Computed effects of substitutions in a helical minibinder against a bacterial nitric oxide synthase domain

The target was a nitric oxide synthase sequence from a Gammaproteobacteria bacterium, possibly one domain of the full protein. The binder was a 67-residue minibinder with two helices joined by a loop. All structures and all effects on binding described here were computed by a prediction model; none was measured at the bench.

Target sequence: MKYNTCEEYFMKYNSLSTFVSTLSEQQPMAITVRILVGTTTGNTQYVAEEAHFNLQQAGAQGEILQMDELDAKVFEPAAIYLVCMSTYGYGDVPANAKKLYESLVKDRPNLTGIRYGLVSLGDSSHAQTYCFGGRRFDQILTKLGARRVGEVLEHDASAGLMPEEFAAAWIGPWFALVRAEHAVAA

Starting design: MPKYTAEEKLKILQDLYAEKEKLRKERRELFEKAGGGNYYYQNPELDKKYFAAMDKYSSAFSDLAQQ

Predicted complex (target, then binder):
């Protein structure tokens, strides 16, 4: 998937007729997206804030949840989940994600009907553990019956690019996939 | 009765978006000067301004959409 700049996104809304249609268009139903943040150094929080902003512009009802005190009960069928995750140490989930991850492994809830997207931060200079924090979550969620919408966004810290700008370009196309699946199921 | 015309709503949102984008570009410049890595902790006031600009645009969009 090619990344679009924020300026390209803004240009889509810069025509008066397109903008009027967006503002006055009656949305069929607001989709709730819960953005779950697993981070050690805080850089994933910037990704989550940017994603939240872009989801609201696309018409979602969004909220950011830190993983610190969550457990597997956070996953409810009425919401769509966006997991924003970094990697820690030798491929571990971040410290604030451990409670949630371990509850998924231990309690093994049935997540059939749960849908999620994944933004995974990694560093290819540690190739053996690149993005493993996100991959661990992807694997356990899928094993328990959840279904990932779209591809994982993997951001490489060694690439020298701002991760929140990649998320901004990615989130619109991702949410379009979410909306398309929602319309078919309705 | 709506408080603003569609053209007035667009102008308000365009101005707020332009301010948000100005701050994003400033943050991008700091990222590049720092060599990518640890720029996130080098100017927390700019970060706060950027998040506030995003919030201001989102709040204005929500308010204007209800008119």
């Amino acid at each position: 998937m090619k990344y679009n700049t924020c300026e390209e996104y803004f240009m889509k809304y810069n025509s008066l007729s397109t903008f009027v249609s967006t503002l006055s268009e009656q949305q069929p139903m607001a989709i709730t997206v819960r953005i779950l943040v697993g981070t050690t150094t805080g850089n994933t929080q910037y990704v989550a804030e940017e994603a939240h902003f872009n989801l609201q512009q696309a018409g979602a009802q969004g909220e950011i949840l830190q993983m610190d005190e969550l457990d597997a009960k956070v996953f409810e069928p009425a919401a769509i989940y966006l997991v924003c995750m970094s990697t820690y140490g030798y491929g571990d989930v971040p410290a604030n994600a451990k409670k949630l991850y371990e509850s998924l492994v231990k309690d093994r809830p049935n997540l059939t009907g749960i849908r999620y997207g994944l933004v995974s931060l990694g560093d290819s200079s540690h190739a053996q553990t690149y993005c493993f924090g996100g991959r661990r979550f992807d694997q356990i969620l899928t094993k328990l019956g959840a279904r990932r919408v779209g591809e994982v966004l993997e951001h490489d810290a060694s690439a020298g690019l701002m991760p929140e700008e990649f998320a901004a370009a990615w989130i619109g196309p991702w949410f379009a996939l979410v909306r398309a699946e929602h319309a078919v199921a309705a | 009765m709506p408080k603003y015309t569609a053209e007035e709503k667009l102008k308000i949102l365009q101005d707020l978006y332009a301010e948000k984008e100005k701050l994003r570009k400033e943050r991008r410049e700091l990222f590049e000067k720092a060599g990518g890595g640890n720029y996130y902790y080098q100017n927390p006031e700019l970060d706060k301004k950027y998040f506030a600009a995003m919030d201001k645009y989102s709040s204005a969009f929500s308010d204007l959409a209800q008119q």

In the starting design, helix 1 of the binder lay along an acidic and hydrophobic face of the target. Binder Leu10 and Leu13 met target Phe19, while binder Lys25, Arg27 and Arg28 formed salt bridges with target Glu7, Glu164 and Glu165, respectively. Arg24 also paired with Glu165. Near the end of the helix, binder Phe31 rested against target Gly160, Leu161 and Met162. Binder loop residue Tyr40 reached target Asn43, Tyr46 and Pro163, and helix 2 placed Phe51, Met54, Tyr57 and Phe61 against a surface running from target Tyr46 to Leu23. This design was the first baseline; each later design was compared with the baseline of its time.

Design 1 carried Arg28→Tyr, in helix 1. In this variant, the interaction with the target was predicted to be greatly weakened, and the baseline stayed in place. Arg28 had touched target Met162 and Glu165 and formed a salt bridge with the latter. No reliable placement was predicted for Tyr28. A likely reason is that tyrosine, being uncharged, could not replace the salt bridge.

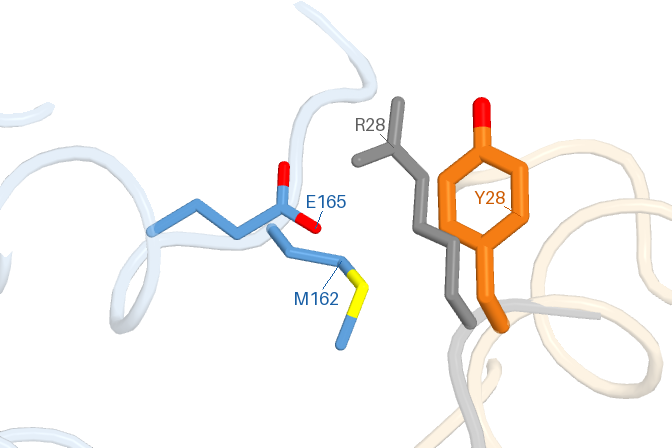
Arg28→Tyr beside target Met162 and Glu165, with the old side chain in gray, the new one in orange and the target's residues in blue. In every panel, a dashed line is a polar contact in that particular model; the text follows the consensus of the predictions, so the two can differ.

Design 2 combined Phe31→Leu, at the end of helix 1, with Ala65→Tyr, near the end of helix 2. There is reason to expect that the pair makes binding to the target far weaker, so neither substitution was kept. Phe31 had covered target Gly160, Leu161 and Met162, whereas Ala65 had only grazed target Leu23. The variant had no dependable pose. Loss of aromatic surface at position 31 may have contributed, but the two effects cannot be separated.

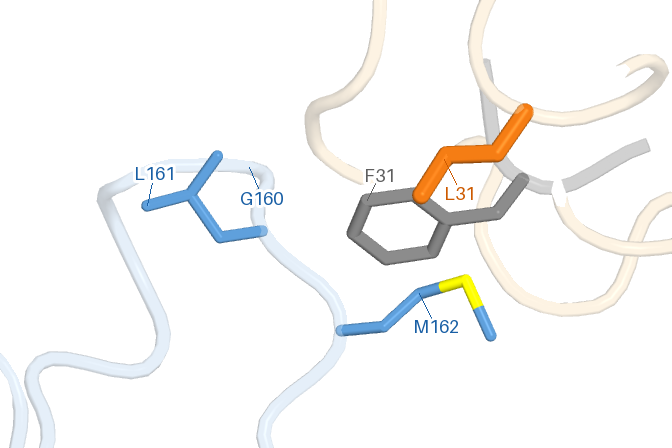
Phe31→Leu beside target Gly160, Leu161 and Met162.

Design 3 combined Arg24→Leu in helix 1 with Tyr50→His in helix 2. The complex was predicted to be about as tight as with the baseline, which was retained. Arg24 had touched target Cys6 and formed a salt bridge with Glu165; Leu24 kept only contact with Glu165. Tyr50 had hydrogen-bonded to target Glu50, which His50 hardly reached. Binder Arg28 also pairs with Glu165, which may explain why the loss at position 24 was tolerated.

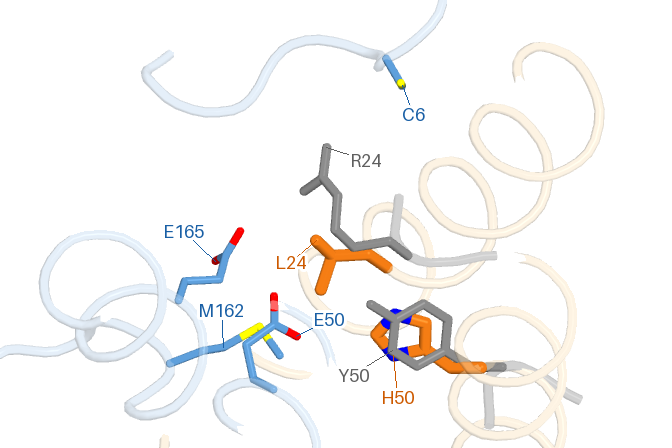
Arg24→Leu and Tyr50→His beside target Cys6, Glu50, Met162 and Glu165.

Design 4 combined Arg28→Met in helix 1 with Phe51→Ile in helix 2. In this variant, the interaction with the target was predicted to be weakened, and the baseline did not change. Met28 still touched target Met162 but lost the salt bridge with Glu165. Ile51 kept the contacts of Phe51 with target Tyr46 and Glu49. The pose shifted, and binder Tyr40 lost its contact with Tyr46 and its hydrogen bond to Glu164. The missing charge at position 28 is a plausible cause, though the pair does not isolate it.

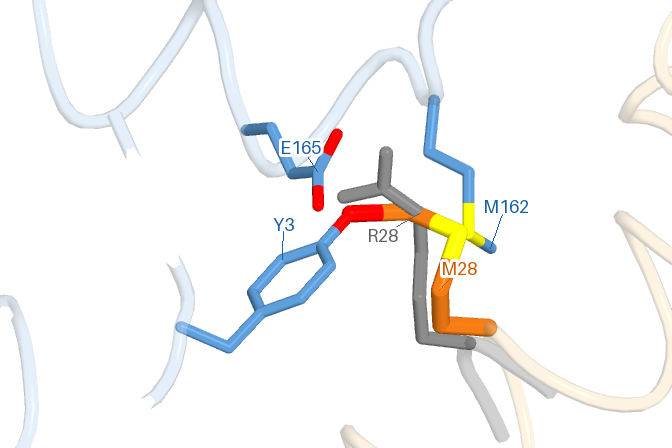
Arg28→Met beside target Tyr3, Met162 and Glu165.

Design 5 combined Gly37→Asn, in the loop, with Ser59→Lys, in helix 2. There is reason to expect that the pair makes binding to the target stronger, and both substitutions were carried forward in a new baseline. Neither position had a steady target contact before or after. The pose shifted, however, and the side chain of neighboring binder Asn38 now hydrogen-bonded to the backbone of target Ala157 and also met Pro163. Binder Tyr40 lost its contacts with target Asn43 and Tyr46. The gain may have come through the rearranged loop, but the share of each substitution is unknown.

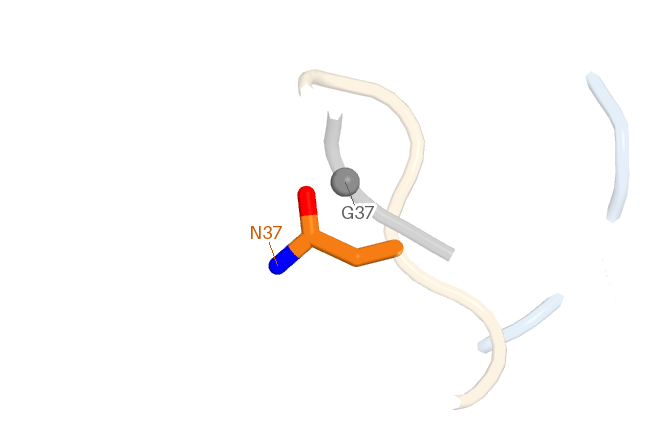
Gly37→Asn in the binder loop, with no target residue close enough to be drawn.

Design 6 combined Phe31→Leu in helix 1 with Phe51→Glu in helix 2. The complex was predicted to be far looser than with the baseline, and neither substitution was retained. Phe31 had faced target Gly160, Leu161 and Met162, and Phe51 had faced Tyr46 and Glu49. The variant could not be placed with confidence. A glutamate near target Glu49 would be expected to suffer charge repulsion, but the smaller side chain at position 31 may also have mattered.

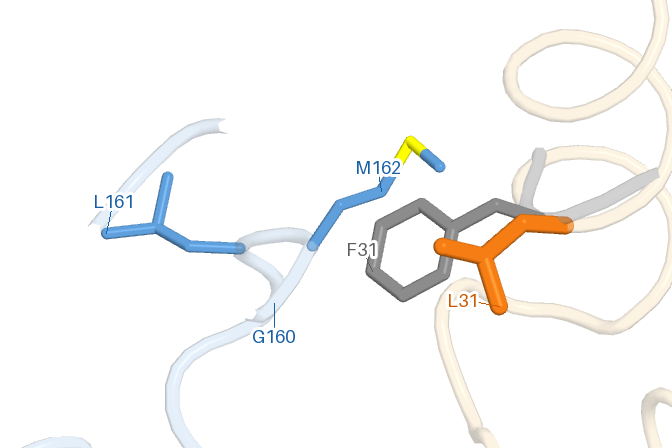
Phe31→Leu, laid onto the earlier design's pose, beside target Gly160, Leu161 and Met162.

Design 7 carried Arg27→Trp, in helix 1. In this variant, the interaction with the target was predicted to be greatly weakened, leaving the baseline as it was. Arg27 had touched target Tyr46 and formed a salt bridge with Glu164; Trp27 had no trustworthy position. Tryptophan offers a large aromatic surface but no positive charge for Glu164, which probably accounts for the loss.

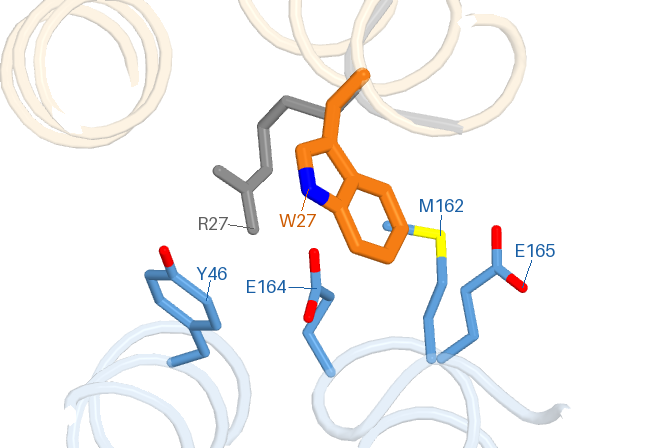
Arg27→Trp, laid onto the earlier design's pose, beside target Tyr46, Met162, Glu164 and Glu165.

Design 8 combined Ala18→Leu with Lys20→Arg, both in helix 1. There is reason to expect that the pair makes binding to the target far weaker, and it was not adopted. Arg20 preserved the salt bridge with target Glu50 and the contact with Phe53. Leu18 gained a contact with target Tyr9 where Ala18 had none. Elsewhere, binder Tyr41 lost its contact with target Tyr46 and its hydrogen bond to Glu164. The bulkier side chain at position 18 may have disturbed the fit, but this was not tested alone.

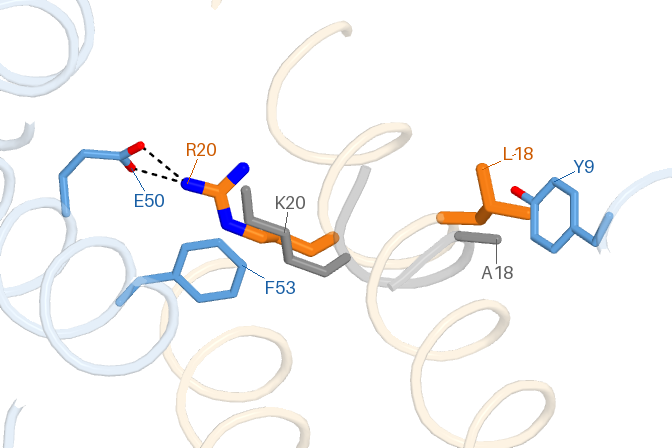
Lys20→Arg and Ala18→Leu beside target Tyr9, Glu50 and Phe53.

Design 9 combined Tyr17→Val in helix 1 with Phe61→Tyr in helix 2. The complex was predicted to be much the same as the baseline, which stood. Val17 touched target Glu7, Phe10 and Phe53, where Tyr17 had met only Phe53. Tyr61 kept contact with target Leu23 and added a hydrogen bond to the backbone of Gln56. Binder Lys9, Lys20 and Tyr41 each lost a contact, so gains and losses may have offset one another.

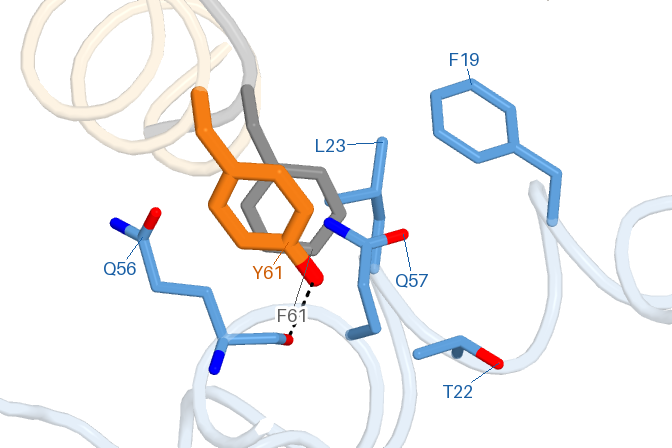
Phe61→Tyr beside target Phe19, Thr22, Leu23, Gln56 and Gln57.

Design 10 carried Gln42→Glu, in the loop. In this variant, the interaction with the target was predicted to be weakened, and the substitution was dropped. Gln42 had hydrogen-bonded to target Asn43 and lain against Tyr46; Glu42 held no steady contact. Binder Tyr39 also lost its hydrogen bond to target Asp123. The added negative charge may have been unwelcome on this glutamate-rich surface.

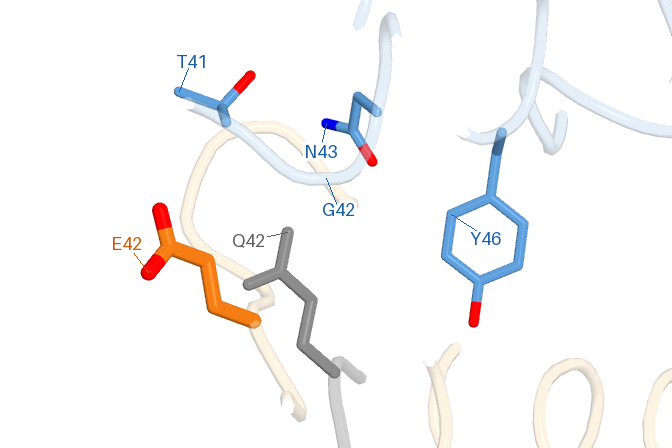
Gln42→Glu beside target Thr41, Gly42, Asn43 and Tyr46.

Design 11 carried Arg28→Met alone. There is reason to expect that it makes binding to the target far weaker, and Arg28 was retained. The arginine had touched target Met162 and paired with Glu165, while Met28 had no reliable pose. Methionine can offer hydrophobic contact but not the charge that Glu165 appears to need.

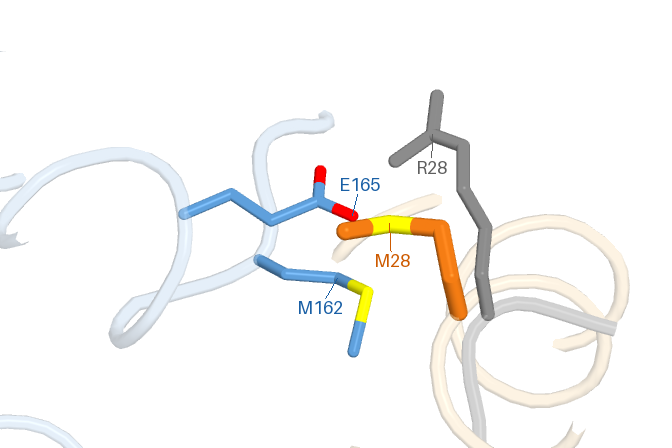
Arg28→Met, laid onto the earlier design's pose, beside target Met162 and Glu165.

Design 12 carried Asn38→Ala, in the loop. The complex was predicted to be tighter than with the baseline, and Ala38 became part of a new one. Asn38 had used its side chain to hydrogen-bond to the backbone of target Ala157 and Leu161. Ala38 instead made backbone hydrogen bonds to target Asn43 and Ala157, and still touched Ala157 and Pro163. The pose shifted, and the side chain of binder Tyr17 gained hydrogen bonds to the backbone of Cys6 and Glu7. The small, nonpolar alanine may have let the loop settle more favorably.

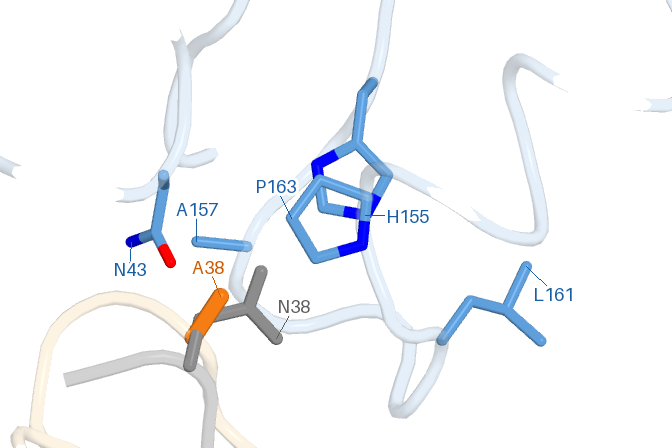
Asn38→Ala beside target Asn43, His155, Ala157, Leu161 and Pro163.

Design 13 carried Ala60→Thr, in helix 2. In this variant, the interaction with the target was predicted to be essentially preserved, and Ala60 was kept. Neither side chain had a steady target contact, which fits the lack of effect. The only change listed elsewhere was a new contact between binder Tyr39 and target Gly122.

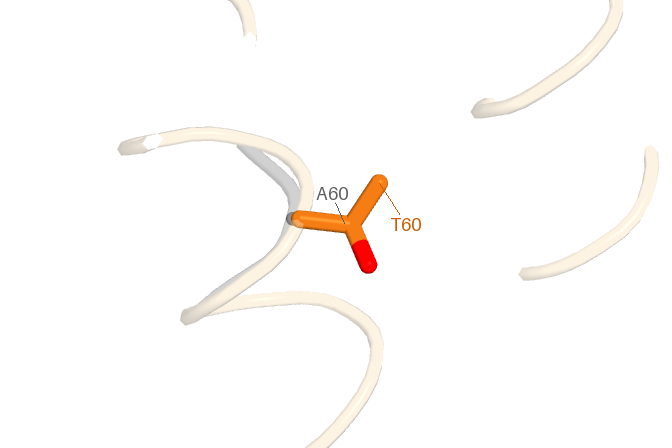
Ala60→Thr in helix 2, with no target residue close enough to be drawn.

Design 14 carried Tyr41→Ile, in the loop. There is reason to expect that it makes binding to the target stronger, and Ile41 was carried forward in a new baseline. Neither residue had a steady target contact in this comparison. Several hydrogen bonds were in fact lost, including those from binder Asn37 to target Ser158 and from binder Tyr17 to the backbone of Glu7. The contacts therefore do not explain the improvement.

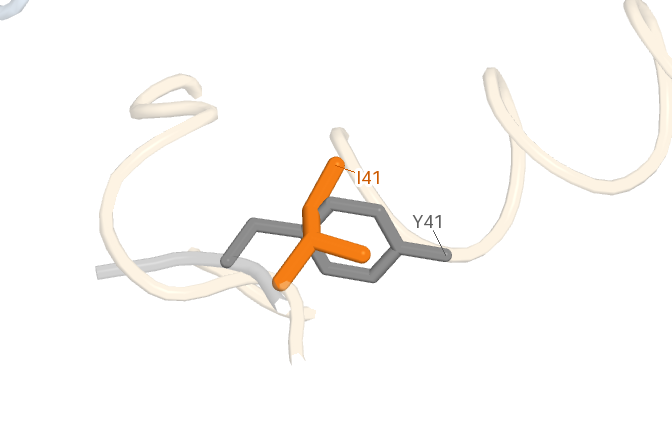
Tyr41→Ile in the binder loop, with no target residue close enough to be drawn.

Design 15 carried Glu29→Ala, in helix 1. The complex was predicted to be scarcely different from the baseline, and Glu29 stayed. Neither residue made a steady target contact, so removing this charge had little direct interaction to disturb. Binder Lys9 gained contact with target Leu23, and binder Tyr39 with Thr41.

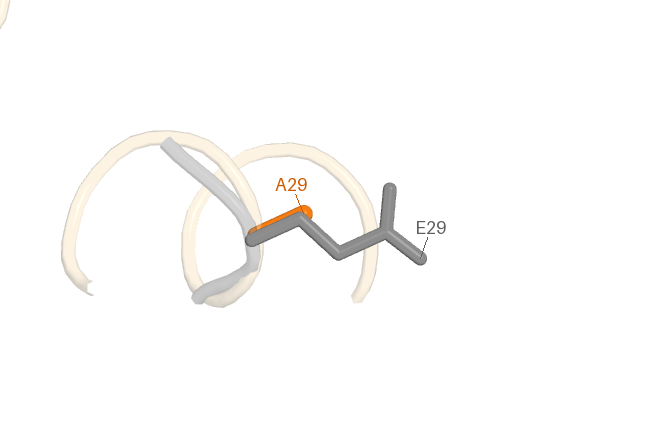
Glu29→Ala in helix 1, with no target residue close enough to be drawn.

Design 16 carried Leu10→Glu, in helix 1. In this variant, the interaction with the target was predicted to be broadly preserved, and Leu10 was retained. Leu10 had met target Phe19; after a shift in pose, Glu10 lay against Val20. Binder Gln14 lost contact with target Phe10, and binder Phe61 with Leu23 and Gln26. The contacts do not show what compensated for these losses.

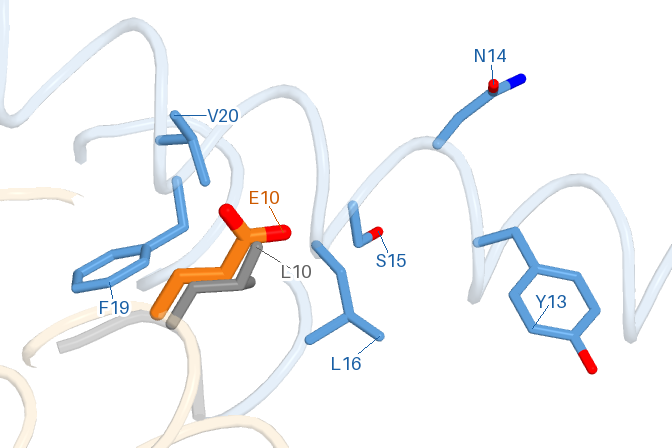
Leu10→Glu beside target Tyr13, Asn14, Ser15, Leu16, Phe19 and Val20.

The best design overall was therefore the one with Gly37→Asn, Ser59→Lys, Asn38→Ala and Tyr41→Ile, predicted to bind far more strongly than the starting design.

Final design: MPKYTAEEKLKILQDLYAEKEKLRKERRELFEKAGGNAYYIQNPELDKKYFAAMDKYSKAFSDLAQQ

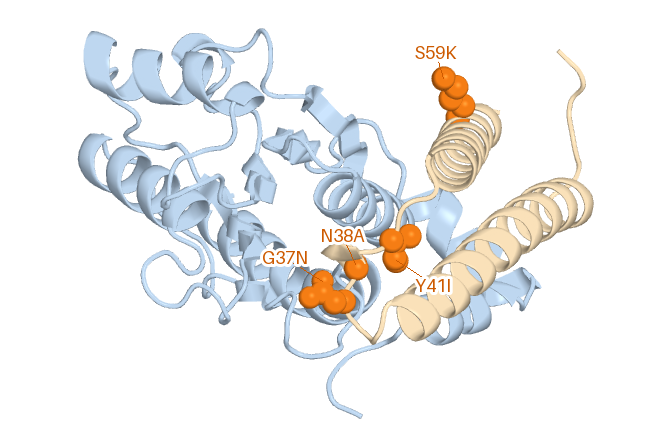
The whole final complex, with the target in pale blue, the binder in pale orange and the side chains that differ from the start as orange spheres.

Taken together, the predictions favor a binder that presents positive charge to the target's glutamates. The clearest case is position 28, where arginine meets target Met162 and Glu165 and neither tyrosine nor methionine sufficed. Arginine is likewise favored over tryptophan at position 27, opposite Glu164. Position 24 seems more forgiving, since its leucine variant, tested with a second change, held its predicted affinity. Aromatic side chains at positions 31 and 51 suit the surfaces around target Leu161 and Tyr46, but their replacements were tested only in pairs, so their individual importance remains open. Positions 10, 17 and 61 tolerated the changes tried, the last two only together. In the loop, the predictions favor alanine at position 38, isoleucine at position 41 and neutral glutamine at position 42, while the benefit of Asn37 and Lys59 is known only for the pair. The main things to avoid are losing the arginines at positions 27 and 28 and placing a negative charge at position 42. Added bulk at position 18 also calls for caution, although its effect was never isolated.